# Editing a minibinder against a SnoaL-like protein

The surface covered by this binder was mainly one face of a target helix, with a neighboring strand and loops at its edges. It offered small alanines, larger hydrophobic side chains and a few charges. The target was a SnoaL-like domain-containing protein from Actinomycetes, and the binder was an 88-residue helical miniprotein.

Target sequence: MTAATREVFERYHACWEARDPDRIAELHTADSVFHLHSGQAPVRGRAAVREAAAGMFALVPDLAFTFVSLRTGEDFWVVQWKLTGTSVSGAAVDVDLADFVVVENGAVKEKHSYVDGMAMQAALASPEAAGAETH

Starting binder: SEEERVRRAIERALDDPARAAYVLFEQSAQAADNPRLRELLSRIVEIARNPSGSPAATYERARPLLREWFEAMLGTPHRGEFARLVRQ

The predicted pose of the binder on its target:
Amino acid sequence: MTAATREVFERYHACWEARDPDRIAELHTADSVFHLHSGQAPVRGRAAVREAAAGMFALVPDLAFTFVSLRTGEDFWVVQWKLTGTSVSGAAVDVDLADFVVVENGAVKEKHSYVDGMAMQAALASPEAAGAETH
Amino acid sequence: SEEERVRRAIERALDDPARAAYVLFEQSAQAADNPRLRELLSRIVEIARNPSGSPAATYERARPLLREWFEAMLGTPHRGEFARLVRQ
Repeated sequence: MTAATREVFERYHACWEARDPDRIAELHTADSVFHLHSGQAPVRGRAAVREAAAGMFALVPDLAFTFVSLRTGEDFWVVQWKLTGTSVSGAAVDVDLADFVVVENGAVKEKHSYVDGMAMQAALASPEAAGAETH
Repeated sequence: SEEERVRRAIERALDDPARAAYVLFEQSAQAADNPRLRELLSRIVEIARNPSGSPAATYERARPLLREWFEAMLGTPHRGEFARLVRQ
């Protein structure tokens, strides 16, 4: 039921707003898959999800999500965000993000994040390294 | 030796905050079953969330923890993938 799916979305996103890796992982199924489609391998299991989220917050401690749109199905959602923050290198993060999320029994079974890989790579590099990649 | 080359790559990465952060980010999930790596990452996150003075000063507080984190990765089943990444 799409109303139940929206409720899962709202609870799950509140955990990301709090930047709380433990709470994020608790809302994943035990065998959940999290895949950031930006060159990273898929992450499997609640413990690995926790560490992946912690790694994101170590890199961009002020990571924030600006809502763009949400579409829900019976057991999935697709959400668009603008992802913002400042990496520890001082680089600005300002990229478009879309998540396709599969829900099972009120928990996240699969989370697939699609981000502009070139923009994300530039945001992760030092300003000097990013400039050196031209030509 | 290969071990010597990897350790030099670790030091080069630590000298470049963006590179060190990228390596940590790419490999963080691999640390899930190692309590020491999880503890170190939690401490690194706390430093990042509570900056002191300049970004460089904040990074210097995290650097010893990052070094320990990188070196501990060499003792895990994921050392091969980590070594390839840090040497890139």

Structures and outcomes alike were computed rather than measured, each effect reflecting how a model rated the interface.

Initially, the binder's second helix set Phe25 among target Leu36, Gln40, Met56, Leu59 and Leu124, while its third helix ran along target Glu51, Ala54, Ala58 and Pro61. Each candidate was compared with the incumbent, the best design so far.

## L24E + F25I + A29I + S42V

These edits were predicted to be strongly deleterious. Binder Phe25 lost its aromatic ring, Ala29 grew where it had met target Val43, and the other edits changed glancing contacts. The candidate had no reliable binding pose, and no single edit could be blamed.

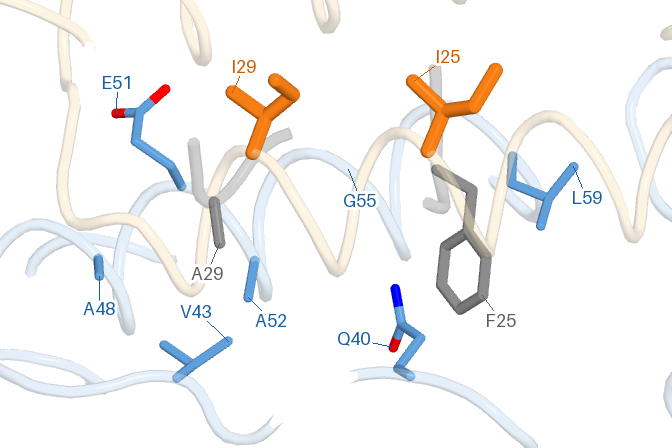
F25I and A29I are overlaid on the earlier pose near target Gln40, Val43 and Leu59, with old side chains gray, new ones orange and target residues blue. These views use one predicted model apiece and draw its polar contacts as dashes; the description keeps to bonds found in a majority of the models.

## D15E + Y22L + S28L + W69A

The predicted effect was severely deleterious, leaving the binder's placement uncertain. Leucine could not reproduce the hydrogen bond from binder Ser28 to the backbone of target Glu51. The other positions had made little or no contact, although removing Trp69 might have disturbed the binder's fold.

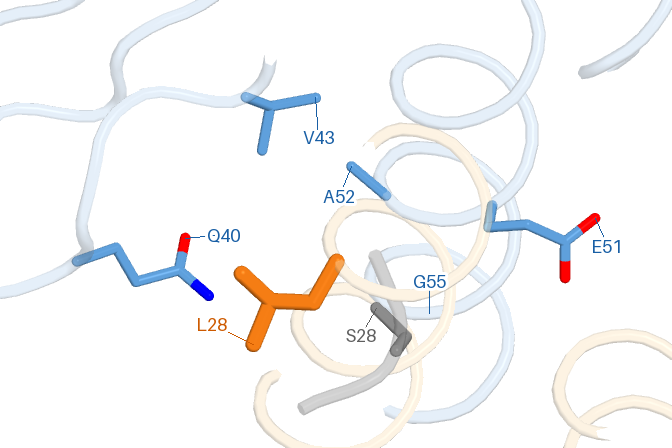
S28L is overlaid on the earlier pose near target Glu51, Ala52 and Gly55.

## L41N

On its own, L41N was predicted to be highly deleterious. Leu41, in the binder's third helix, had rested against target Ala54, and asparagine yielded no dependable pose. A polar amide was probably a poor partner for that methyl group.

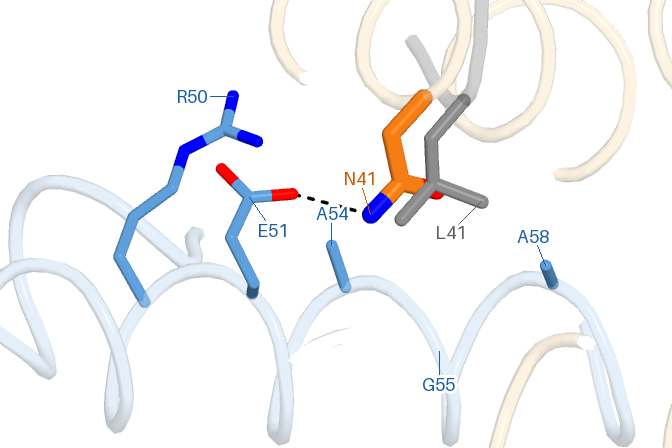
L41N is shown beside target Glu51, Ala54 and Gly55.

## A32V

A32V was predicted to be deleterious. This binder loop residue met target Ala47 and Ala48 both before and after the edit. The contacts alone did not explain the loss, though branched valine may have fitted less comfortably.

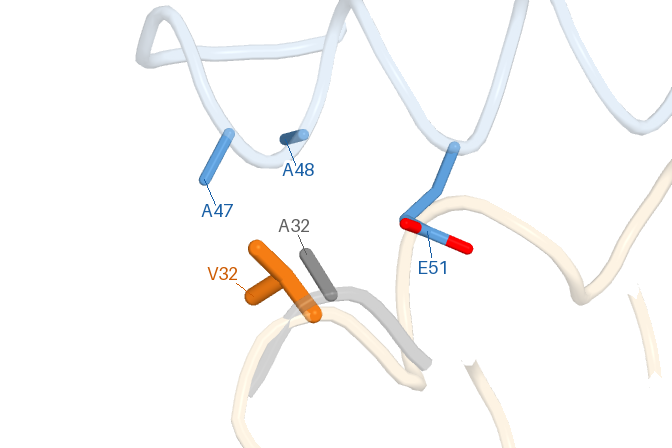
A32V is shown with target Ala47, Ala48 and Glu51.

## F25Y + E26L + S28D + L41Y

Prediction marked this combination as strongly deleterious, with no credible pose. It added hydroxyl-bearing rings at two hydrophobic binder contacts, replaced the Glu26 that had touched target Gln40, and put an acid where Ser28 had bonded to target Glu51. Any of these might have contributed.

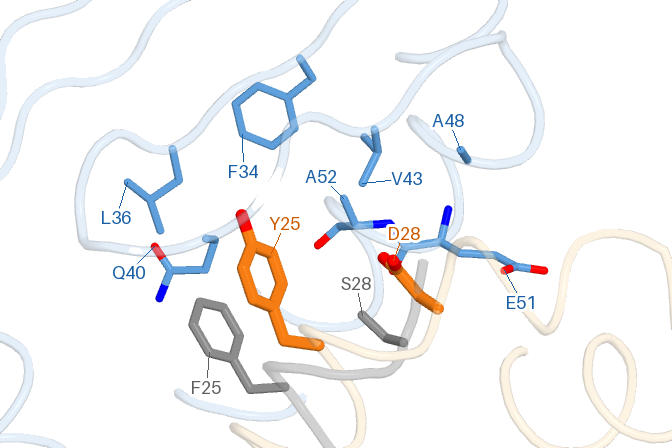
F25Y and S28D are shown near target Leu36, Gln40 and Glu51.

## A18V + L24A + R38I + L41F

This candidate's edits were also predicted to be very deleterious. Binder Ala18 and Leu24 had only grazed the target, whereas Arg38 and Leu41 had lain against its Glu51 and Ala54. Without a trustworthy pose, the roles of lost charge and altered bulk remained unclear.

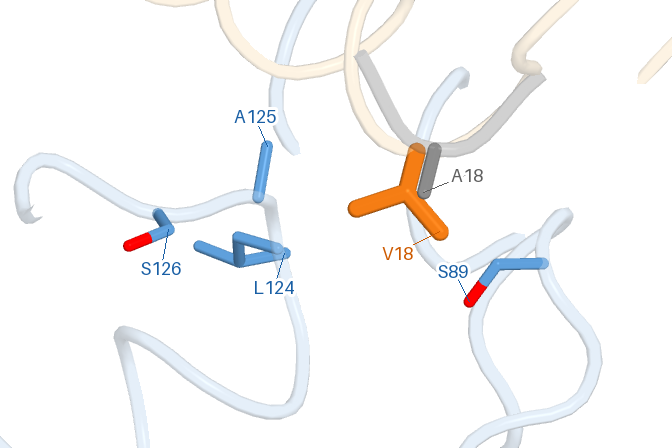
A18V is shown near target Ser89, Leu124 and Ala125.

## S42D

S42D was predicted to be beneficial and was carried forward. Ser42, in the binder's third helix, had merely brushed target Arg50, but aspartate formed a salt bridge with it, the likely source of the gain. Binder Phe25 also gained contact with target Gly55. Binder Arg38 now lay near Arg50, a repulsion the new acid may have softened.

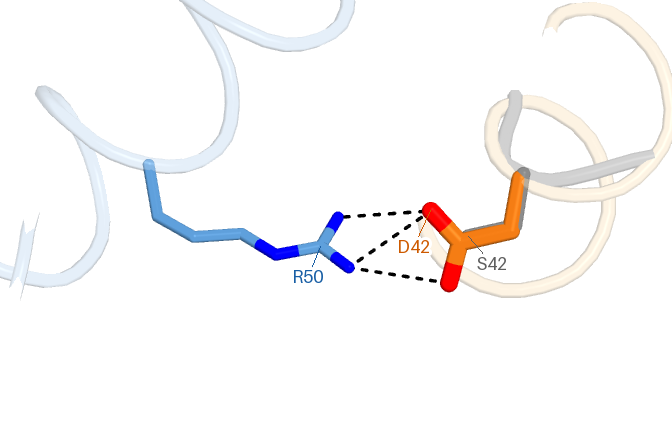
S42D is shown with target Arg50.

## F25K

Lysine here was predicted to be deleterious. In the incumbent, binder Phe25 had touched target Leu36, Gln40, Gly55, Met56 and Leu59, and Lys25 kept only Leu59. A slender, charged chain apparently could not fill this largely hydrophobic patch as a ring did.

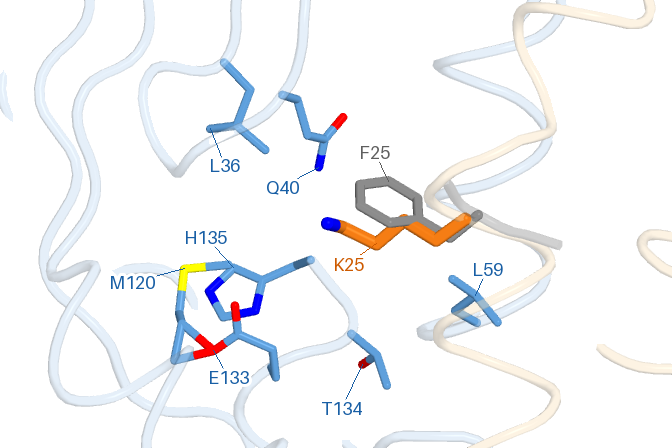
F25K is shown with target Leu36, Gln40 and Leu59.

## R49E

The charge reversal was predicted to be strongly deleterious. Binder Arg49 had leaned on target Arg19 and hydrogen-bonded to its backbone, whereas glutamate only skimmed Arg19, Phe57 and Pro61. New contacts from the binder's second helix did not compensate. Negative charge may have been unwelcome near target Asp20.

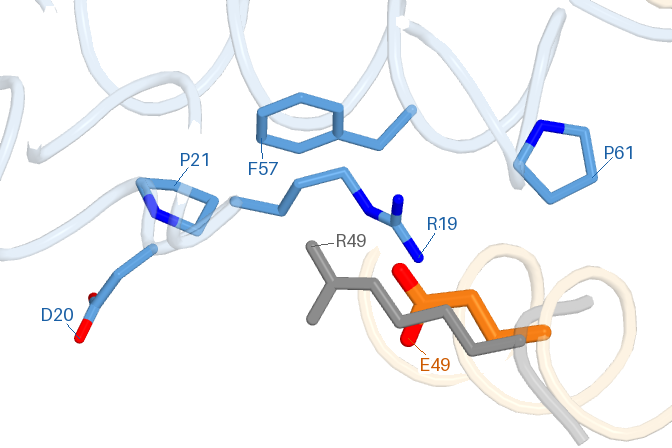
R49E is shown among target Arg19, Asp20, Phe57 and Pro61.

## R19L + Y22M + E26H + A29D

Together these were predicted to be severely deleterious, and no convincing pose emerged. Binder Arg19 and Tyr22 had contributed little contact, but Glu26 had hydrogen-bonded to target Gln40. A29D placed a charge where alanine had met hydrophobic target Val43, a plausible but unisolated liability.

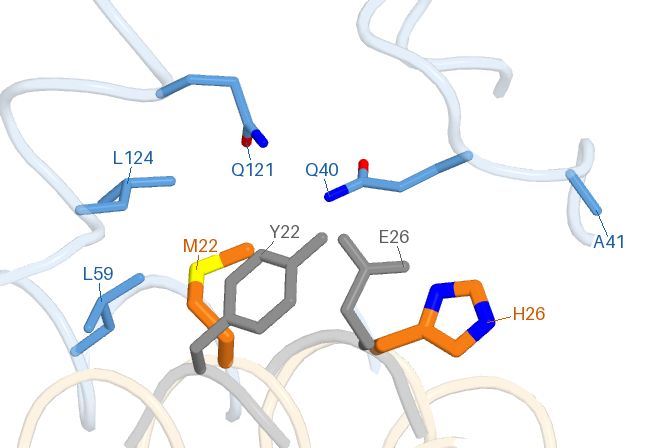
Y22M and E26H are overlaid on the earlier pose near target Gln40, Leu59 and Leu124.

## A29L + A31V + R38K + L41Q

A strongly deleterious effect was predicted, again without a reliable pose. The edits enlarged two binder alanines, replaced the Arg38 that formed a salt bridge with target Glu51, and made position 41 polar. That last change echoed L41N, but its share was unknown.

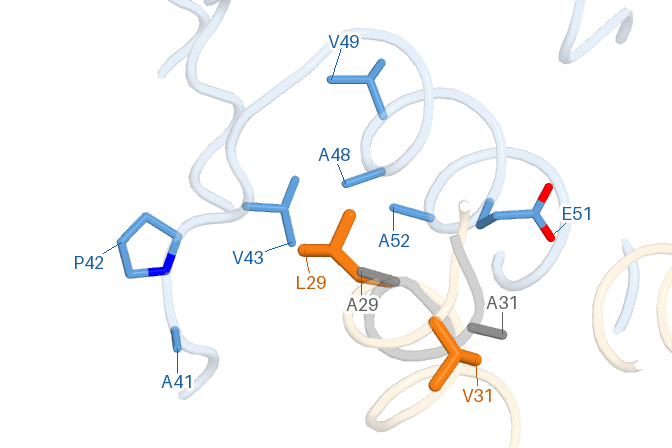
A29L and A31V are overlaid on the earlier pose near target Val43, Glu51 and Ala52.

## D42E

Conservative as it was, D42E was predicted to be highly deleterious. Glutamate kept the salt bridge to target Arg50, but binder Arg38 lost its bridge to target Glu51, and binder Asp16 approached the like-charged target Glu128. The extra methylene may have shifted the neighboring charge pairs.

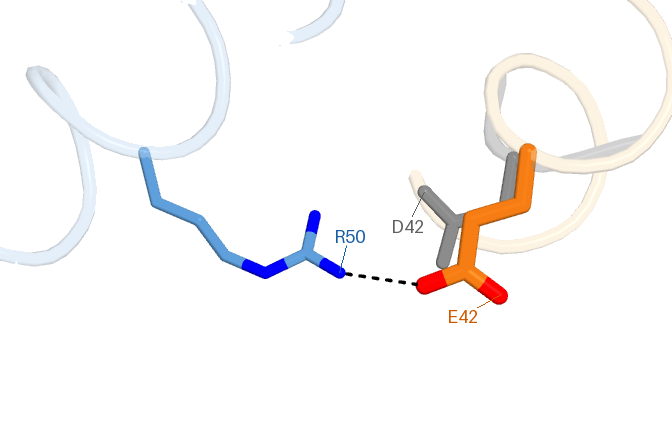
D42E is shown beside target Arg50.

## L41W

Tryptophan was predicted to be strongly deleterious. Binder Leu41 had fitted against target Glu51 and Ala54, and its replacement left the pose unresolved. Taken with L41N, this suggested that the site required moderate size as well as hydrophobicity.

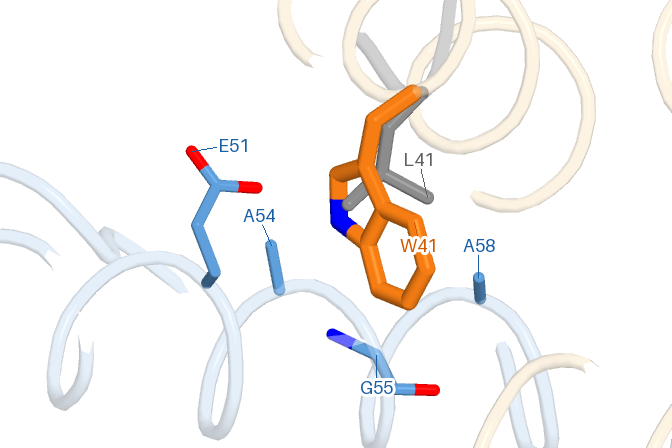
L41W is shown against target Glu51, Ala54, Gly55 and Ala58.

## A29P

A29P was predicted to be beneficial and joined S42D in the incumbent. Proline kept alanine's contact with target Val43 and added target Ala52. Although proline often disrupts helices, its compact nonpolar ring seemed to suit this spot in the binder's second helix.

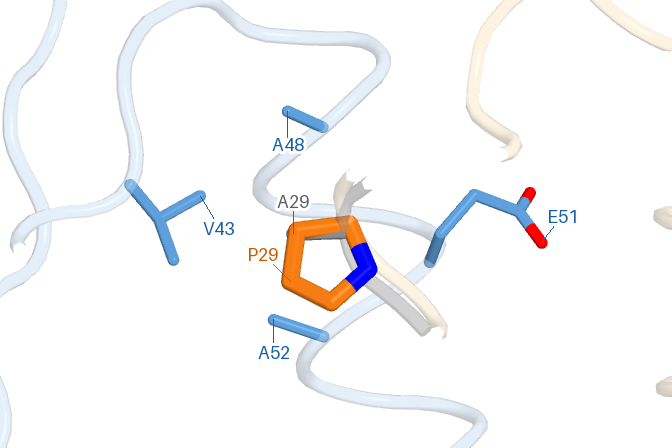
A29P is shown with target Val43 and Ala52.

## D16S + S28L + N34D + L41V

This set was predicted to be severely deleterious and produced no dependable pose. Binder Asp16 and Asn34 had scarcely engaged the target, if at all. The other edits removed the Ser28 hydrogen bond and shortened the leucine facing target Ala54 and Gly55, making them the likelier causes.

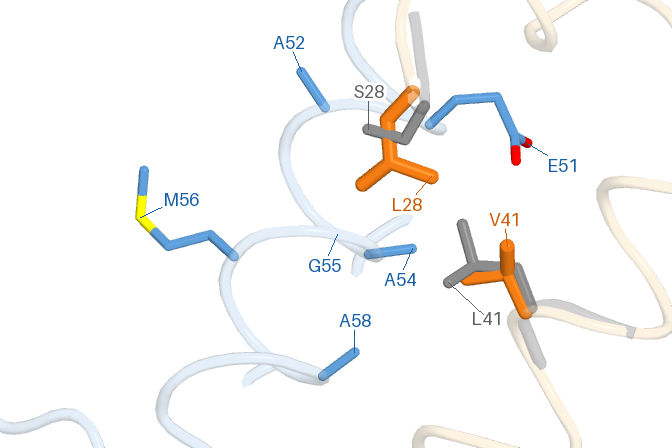
L41V and S28L are overlaid on the earlier pose near target Glu51, Ala54 and Gly55.

## Y22Q + Q27M + R49Q + S52T

The combination was predicted to be beneficial, and all its edits were retained. Binder Gln49 lay against target Pro61, giving up arginine's contacts with target Arg19, so losing those was unlikely to explain R49E alone. Binder Gln22 lost tyrosine's contact with target Leu124 and just reached Leu59, while Met27 and Thr52 made no steady contact. Binder Glu26 also lost its hydrogen bond to target Gln40. The contacts did not clearly explain the gain, and no edit could take sole credit.

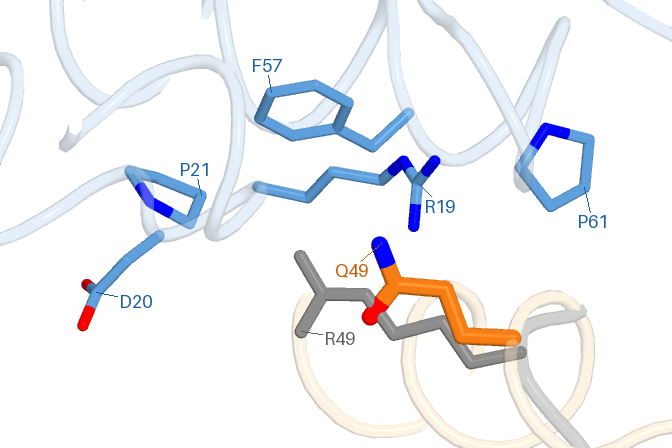
R49Q is shown with target Arg19, Phe57 and Pro61.

## E26G

E26G was predicted to be neutral, so the incumbent stayed. Binder Glu26 no longer touched the target consistently, and neither did glycine, which probably explained why the side chain was dispensable.

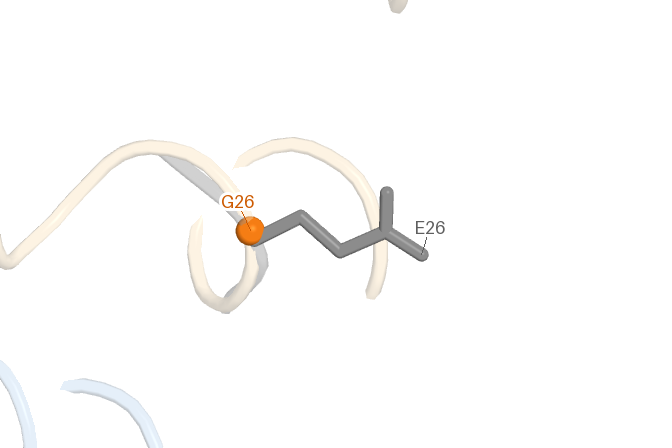
E26G is shown with no target residue close enough to draw.

## What the target wanted

The best design carried Y22Q + Q27M + A29P + S42D + R49Q + S52T. Its modelled interface was confident, and it was predicted to be a large improvement on the start.

Final binder: SEEERVRRAIERALDDPARAAQVLFEMSPQAADNPRLRELLDRIVEIAQNPTGSPAATYERARPLLREWFEAMLGTPHRGEFARLVRQ

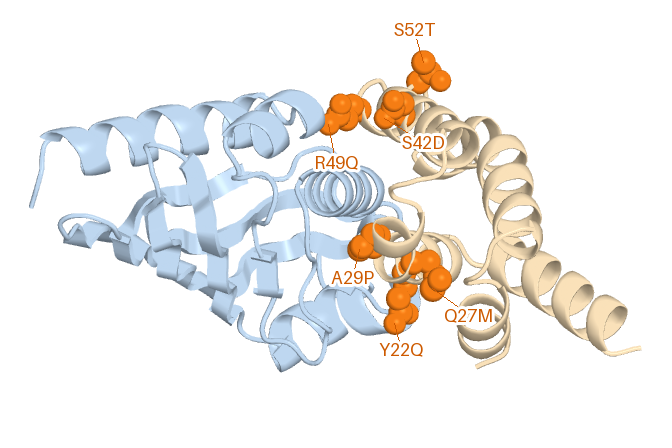
The final complex is shown with the target pale blue, the binder pale orange and the changed side chains as orange spheres.

The predictions favored a close hydrophobic fit along the target helix. On the binder, that meant phenylalanine at 25 against target Leu36, Gly55, Met56 and Leu59, proline at 29 against Val43 and Ala52, alanine at 32 against Ala47 and Ala48, and leucine at 41 against Ala54. Binder Ala21, Val45, Ala48 and Gln49 extended the contact across target Ala58, Leu59, Pro61 and Val88.

The favored polar arrangement paired binder Asp42 with target Arg50, and binder Arg38 and Ser28 with the side chain and backbone of target Glu51, although positions 28 and 38 were never edited alone. The predictions argued against lysine at 25, valine at 32, polar or oversized residues at 41, and glutamate at either 42 or 49.